Q: The target is the Fe-S cluster assembly protein HesB from Paenibacillus.

Target sequence: MNLAIMEINLGGAVMNLRITETAVSCLKQEWGFTDGDYIRVYVRYASGGSEAYALGILREKPENNDQIIQMSSGGFFIYMKQSDLWFLEERNLTIDAKGEDLLFLIE

Starting minibinder sequence: QQPLSFEKKAKILAYLKKVLIKMGKEGEVSDLLEEIYDEIEDSDDRDEVKAKVYEIARKHFKDNKPLVKALMQIVFDVLREQ

Predicted starting complex, target first:
């Protein structure tokens, strides 16, 4: 139930990046992430669906000159690069989970 | 990855131009593409180019999020194919 929330201010737009406790548990138990890991949420190519692109995750540390938004939850550093924010259409992102799958809810 | 070539930058601008003209945005094409070119001409980093194009497109078309998304999909398509 409890959420980690980060408010993003992008040129006058305010958006929230959120992650549920269920998603944190899923990352630890099903995806093998451990404390101190960096988790990048990024735009990936999606085949076979109605959309050409979707969100995914990577274990990846940001580079020195990356323009990022970041939050900490469950011992992780979860971030997106500015290069991927267009996918959110200035809406809120909640990272949730069901079973072993992550869910990316843009609302 | 490979440094971003001038040919790729030119292709991005050409495809953005075509889409903007098709969508009836002819009056904004010259200013938008000039601003984009000025911001990306010296950049070799693909993520930097994506972020810069997004910022400029968002500024010019802030009330038309579907258009901004369509433009960014073009940028991603061009940058992902070699």
């Amino acid at each position: 139930m409890n959420l980690a929330i980060m408010e993003i201010n992008l040129g006058g737009a305010v958006m929230n990046l959120r992650i549920t406790e269920t998603a944190v548990s899923c990352l630890k138990q099903e995806w093998g992430f451990t404390d101190g890991d960096y988790i990048r949420v990024y735009v990936r190519y999606a085949s076979g669906g109605s959309e050409a692109y979707a969100l995914g995750i990577l274990r990846e540390k940001p580079e020195n000159n990356d323009q990022i938004i970041q939050m900490s939850s469950g011992g992780f550093f979860i971030y997106m690069k500015q290069s991927d924010l267009w996918f959110l259409e200035e809406r809120n992102l909640t990272i949730d989970a069901k079973g072993e799958d992550l869910l990316f809810l843009i609302e | 990855q490979q440094p971003l070539s001038f040919e790729k930058k030119a292709k991005i601008l050409a495809y953005l131009k075509k889409v903007l003209i098709k969508m009836g945005k002819e009056g904004e094409v010259s200013d938008l593409l000039e601003e984009i070119y000025d911001e990306i001409e010296d950049s070799d980093d693909r993520d930097e180019v994506k972020a810069k194009v997004y910022e400029i497109a968002r500024k010019h078309f802030k009330d038309n999020k579907p258009l901004v998304k369509a433009l960014m999909q073009i940028v991603f398509d061009v940058l992902r194919e070699q």

A: All structures and effects on binding described here are computed predictions, not measurements.

Q: What does R58M do in the binder's third helix?

A: It is expected to leave affinity about the same. Arg58 forms a salt bridge with the target's Glu90 and hydrogen bonds to the backbone of Leu10 and Gly11, whereas methionine only touches Glu90. Elsewhere, binder Asp47 gains a salt bridge to target Arg40, which may offset the loss. The parent sequence keeps arginine.

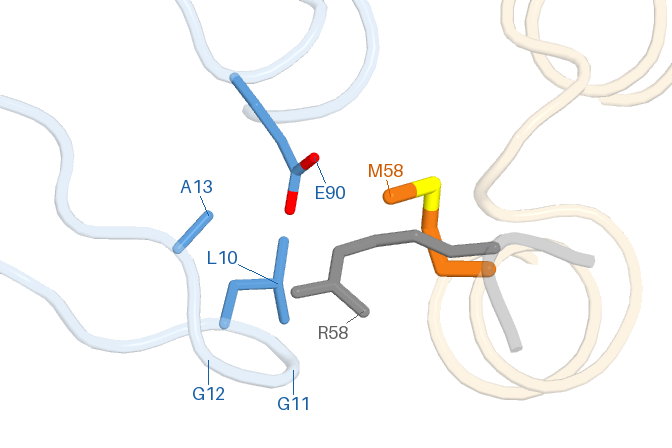
R58M near target Leu10, Gly11 and Glu90, with the old side chain in gray, the new one in orange and target residues in blue. Dashes in these pictures mark polar contacts in a single prediction; some don't hold up in repeat predictions, and the text doesn't count them.

Q: What about K69E, in the fourth helix?

A: This change is expected to reduce affinity sharply. Lys69 lies against the target's Trp86 and Phe87 and pairs with Glu89. The mutant cannot be placed reliably on the target, so its contacts are unknown, but a negative charge facing Glu89 would plausibly turn attraction into repulsion. Lysine stays.

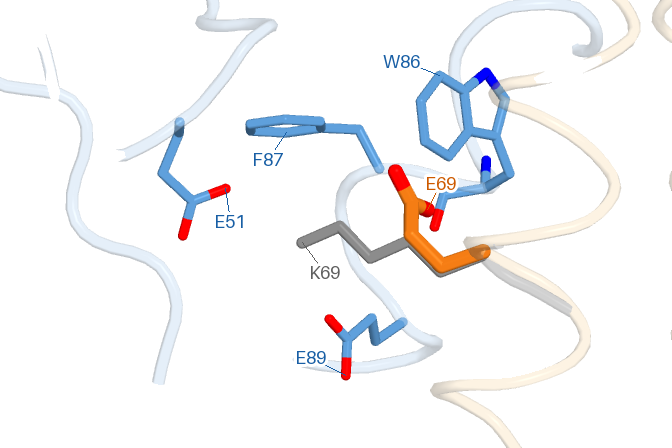
K69E laid onto the parent's pose, near target Trp86, Phe87 and Glu89.

Q: How does A51L fare in the third helix?

A: Leucine is expected to enhance affinity. Ala51 reaches only the target's Gln82, while Leu51 also meets Gln67 and Ser83. The larger side chain probably covers surface that alanine leaves open, enough to outweigh binder Asp47 now sitting near the like charge of target Asp66. A51L joins the parent sequence.

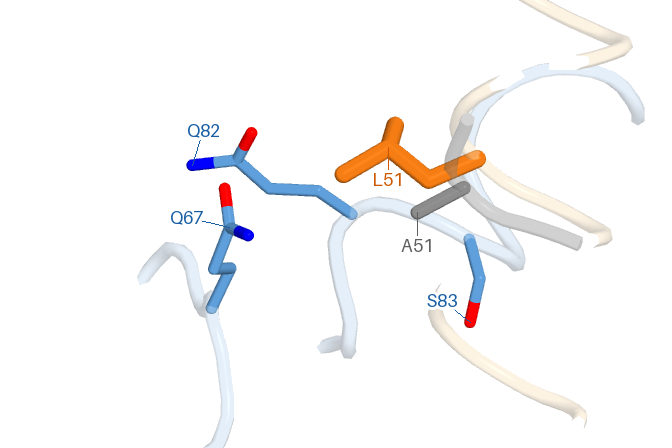
A51L beside target Gln67, Gln82 and Ser83.

Q: And K69V on that new parent?

A: Little change in affinity is expected. Valine gives up lysine's salt bridge to target Glu89 and its contact with Phe87, but still touches Trp86 and Glu89. The salt bridge therefore looks dispensable, which suggests that glutamate's problem here is its negative charge more than the missing lysine. The parent sequence retains Lys69.

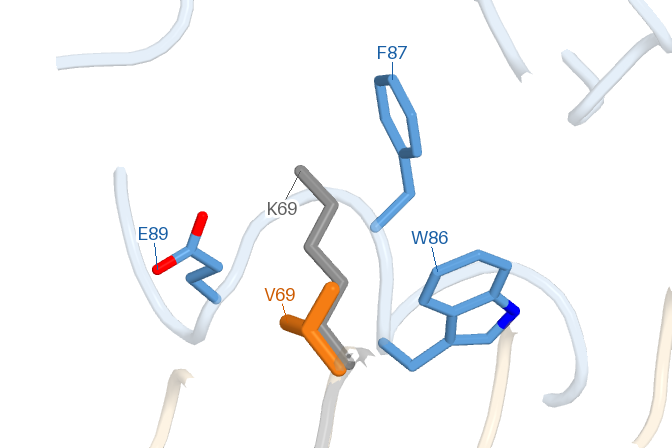
K69V with target Trp86, Phe87 and Glu89.

Q: What happens with M72Q, in the fourth helix?

A: Affinity is expected to fall steeply. Met72 rests against the target's Trp86, and with glutamine no dependable binding arrangement emerges. The two side chains are similar in length, so the likely difficulty is putting a polar amide where a nonpolar chain covers the indole ring. The change is dropped.

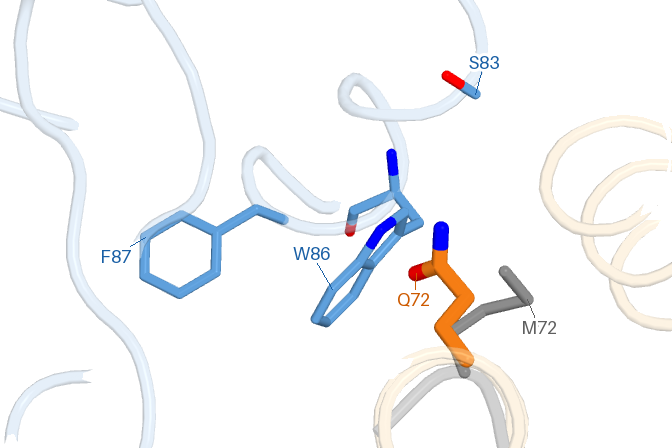
M72Q superimposed on the parent's pose, near target Ser83, Trp86 and Phe87.

Q: What does F76R do, a turn further along?

A: It is expected to reduce affinity greatly. Phe76 sits among the target's Val43, Tyr53 and Trp86, and the arginine mutant's position on the target is uncertain. A long, positively charged side chain may suit this site poorly, though this mutant alone cannot separate that from the loss of the ring. Phenylalanine is kept.

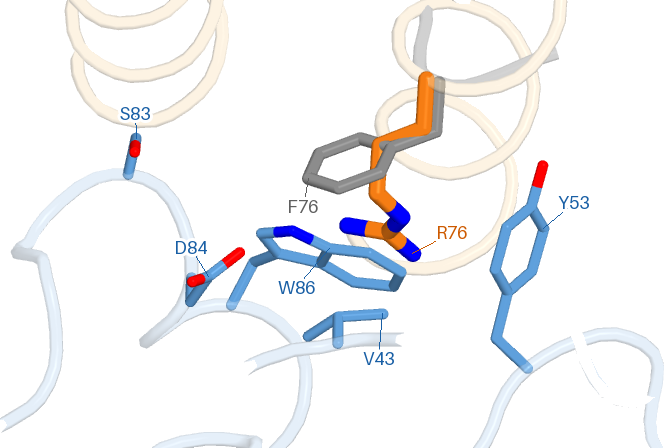
F76R laid onto the parent's pose, among target Val43, Tyr53, Asp84 and Trp86.

Q: How about K65N, earlier in the same helix?

A: A reduction in affinity is expected. In the parent sequence, Lys65 touches the target's Glu89 and Glu90 and forms a salt bridge with the latter. Asparagine hydrogen bonds to the backbone of Glu89 but no longer reaches Glu90. A short, neutral side chain seems a poorer match for this acidic loop, and lysine remains.

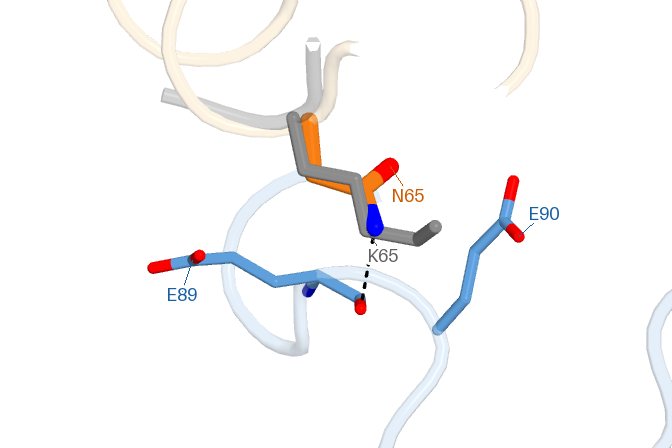
K65N next to target Glu89 and Glu90.

Q: What comes of Q73I, also in the fourth helix?

A: This mutant is expected to have enhanced affinity. Isoleucine touches the same target residues as glutamine, Tyr53 and Trp86, but offers their rings a branched hydrocarbon that may fit more snugly. Binder Arg80 also gains a hydrogen bond to Tyr53. The parent sequence now carries A51L/Q73I.

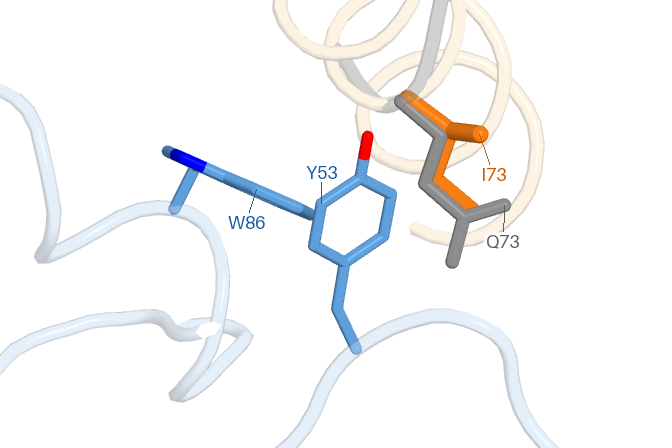
Q73I against target Tyr53 and Trp86.

Q: What about D47E, in the third helix?

A: Affinity is expected to hold roughly steady. Asp47 forms a salt bridge with the target's Lys81 but lies near the like charge of Asp66. Glutamate avoids Asp66 and hydrogen bonds to Ser83, while touching Lys81 without the salt bridge. These gains and losses appear to cancel, and aspartate stays.

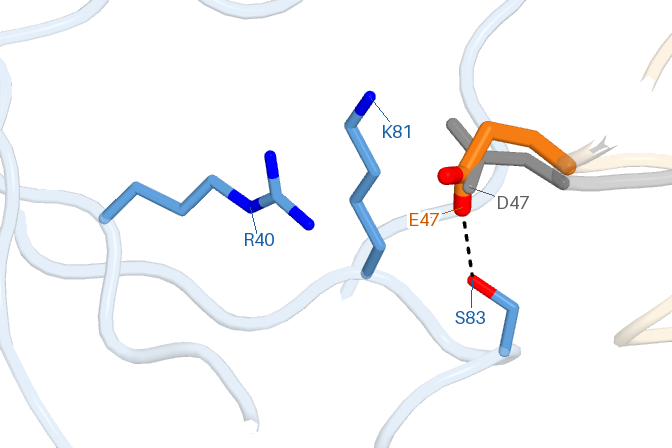
D47E with target Arg40, Lys81 and Ser83.

Q: And swapping one isomer for another with I73L?

A: That is expected to reduce affinity substantially. Leucine still touches target Tyr53 and Trp86, but the hydrogen bond from binder Arg80 to Tyr53 disappears. The contacts do not fully explain so large a drop. Because the two side chains differ in where they branch, shape probably matters here beyond hydrophobicity. Ile73 is retained.

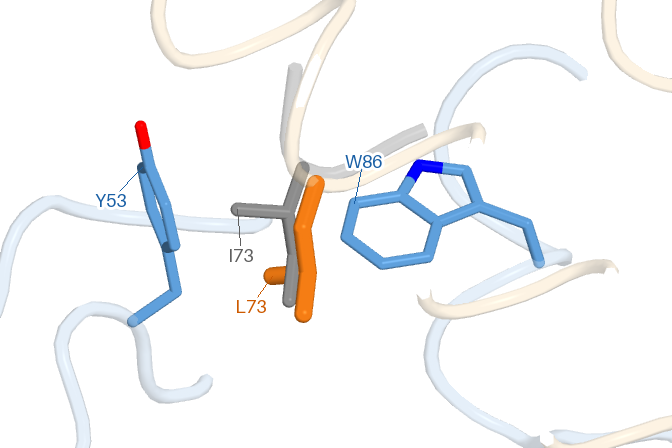
I73L beside target Tyr53 and Trp86.

Q: What does D77Q do, one turn on?

A: A large loss of affinity is expected. Asp77 hydrogen bonds with the target's Tyr53, while glutamine merely touches it. Binder Arg80 loses its own hydrogen bond to Tyr53, and binder Arg58 loses contact with target Leu10. The short carboxylate may organize the polar contacts around the tyrosine in a way the longer amide cannot. Aspartate remains.

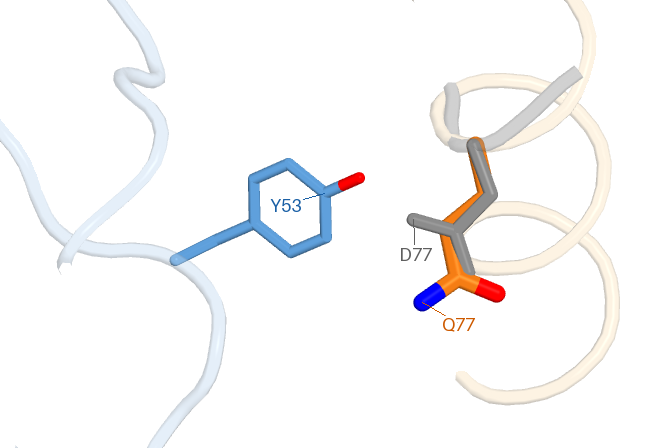
D77Q next to target Tyr53.

Q: How does M72V turn out?

A: Valine is expected to reduce affinity markedly. It still touches target Trp86, as methionine does, but other contacts shift. Binder Lys50 leaves target Ser83, binder Lys69 leaves Phe87, and binder Lys65 trades its Glu90 salt bridge for a hydrogen bond to the Glu89 backbone. Taken with the glutamine mutant, this suggests that the position needs both reach and nonpolar character. Met72 stays.

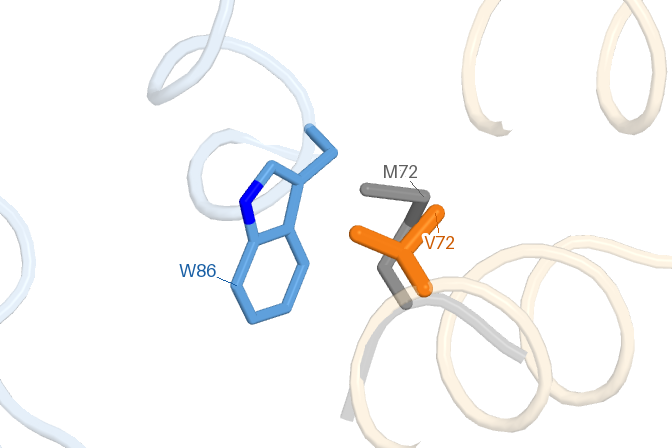
M72V against target Trp86.

Q: What about L51V?

A: No appreciable change in affinity is expected. Valine keeps leucine's contacts with target Gln82 and Ser83 but misses Gln67. Binder Asp47 gains a hydrogen bond to Ser83, while binder Tyr54 loses touch with target Leu85. Reaching Gln67 seems optional, so leucine's advantage over alanine may lie in covering Gln82 and Ser83. Leucine is kept.

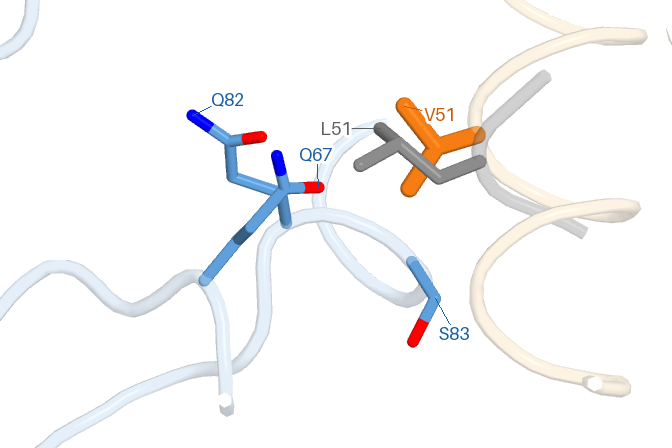
L51V near target Gln67, Gln82 and Ser83.

Q: And K65R?

A: Expected affinity is essentially unchanged. Arginine preserves lysine's salt bridge with target Glu90 and adds a hydrogen bond to the Glu89 backbone, but approaches the like charge of target Arg91. Asparagine makes that backbone bond too and fares worse, so the positive charge reaching Glu90 is probably what counts. The parent sequence keeps lysine.

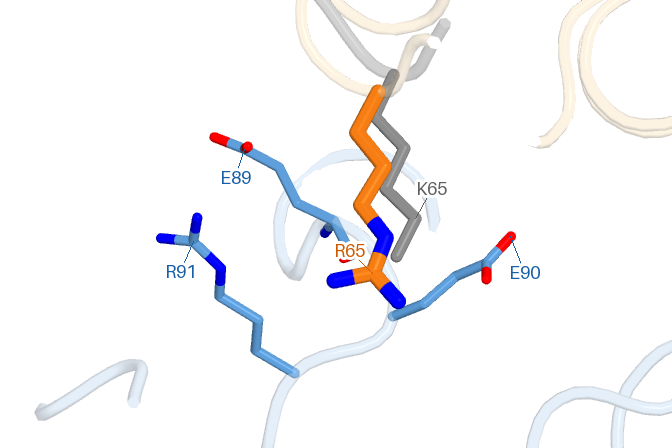
K65R with target Glu89, Glu90 and Arg91.

Q: What is the effect of F76E?

A: It is expected to enhance affinity. Glutamate keeps phenylalanine's contacts with target Tyr53 and Trp86, loses Val43, and sits near the like charge of Asp84. Binder Arg80 also loses its hydrogen bond to Tyr53. None of that explains a gain, but elsewhere binder Lys50 forms a salt bridge with Asp84, and binder Asp47 hydrogen bonds to Ser83. The benefit may thus be indirect, through a better seating of the third helix. The parent sequence becomes A51L/Q73I/F76E.

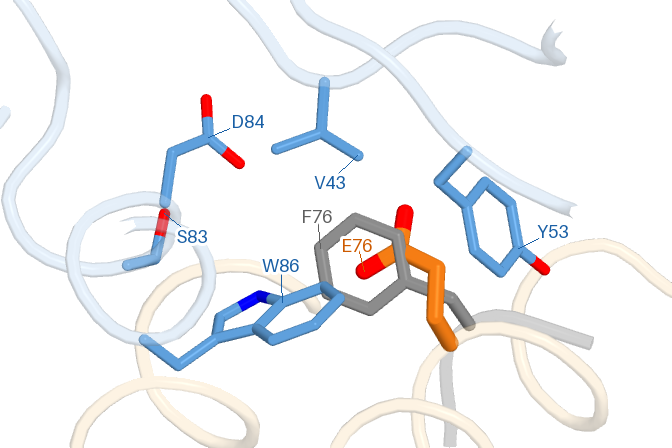
F76E among target Val43, Tyr53, Ser83, Asp84 and Trp86.

Q: What does Q2P do, in the loop at the binder's N-terminus?

A: Affinity is expected to stay much as it is. Neither glutamine nor proline makes a lasting contact with the target, so stiffening the backbone here presumably has little bearing on the interface. The change is not carried forward.

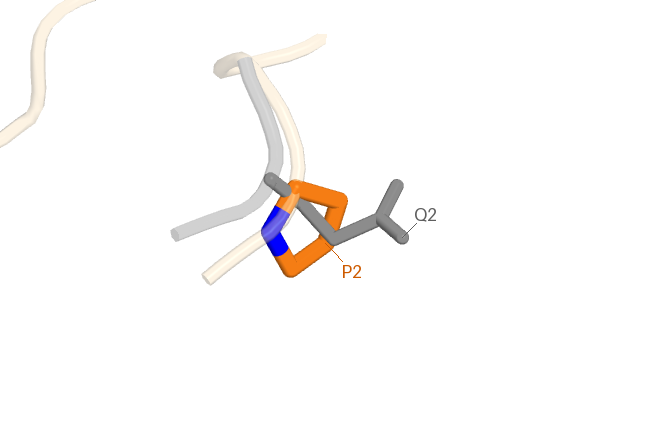
Q2P, with no target residue close enough to be drawn.

Q: And reversing a charge with E76K?

A: This is expected to reduce affinity severely. Glu76 lies against target Tyr53 and Trp86, while the lysine mutant has no trustworthy placement. Arginine and lysine both fare badly where phenylalanine and glutamate are accepted, pointing to positive charge as the problem despite the nearby target Asp84. Repulsion from the binder's own Lys50 or Arg80 is one possible, unconfirmed cause. Glutamate stays.

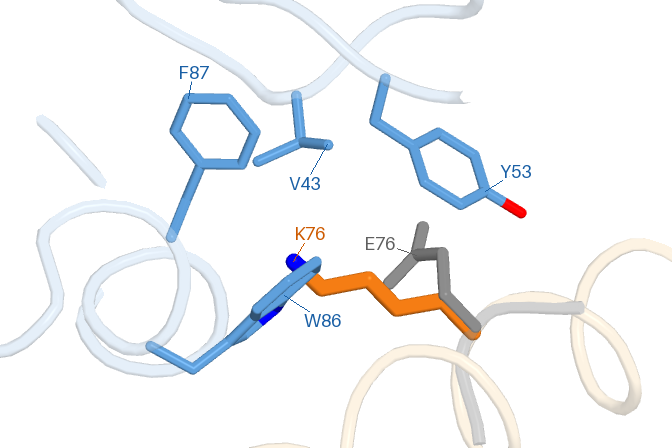
E76K superimposed on the parent's pose, near target Val43, Tyr53, Trp86 and Phe87.

Q: Which design is best overall?

A: The A51L/Q73I/F76E mutant, which has a confidently predicted interface and is expected to have greatly enhanced affinity over the starting design.

Its sequence: QQPLSFEKKAKILAYLKKVLIKMGKEGEVSDLLEEIYDEIEDSDDRDEVKLKVYEIARKHFKDNKPLVKALMIIVEDVLREQ

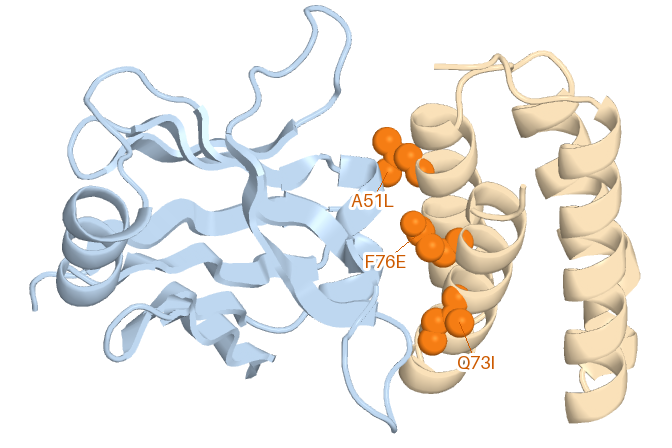
The whole final complex, with the target in pale blue, the binder in pale orange and the side chains that differ from the start as orange spheres.

Q: So what does this target want from a binder?

A: The predictions favor a close fit of the binder's fourth helix against target Trp86 and Tyr53. They prefer the long, nonpolar methionine at 72, isoleucine at 73, and aspartate at 77 to hydrogen bond with Tyr53. At 76, glutamate does better than phenylalanine. Facing the target's acidic Glu89 and Glu90, they favor lysine or arginine at 65 and accept lysine or valine at 69.

On the third helix, they favor leucine or valine at 51 against target Gln82 and Ser83, while 47 accepts either acidic residue and 58 tolerates methionine in place of arginine. Binder Lys50, Tyr54 and Arg80 also line the interface, but no mutant tests them.

The predictions argue most strongly against a positive charge at 76, a negative charge at 69, glutamine or valine at 72, leucine at 73 and glutamine at 77, and less strongly against asparagine at 65. Around the target's two aromatic rings, even a conservative change can carry a large predicted cost.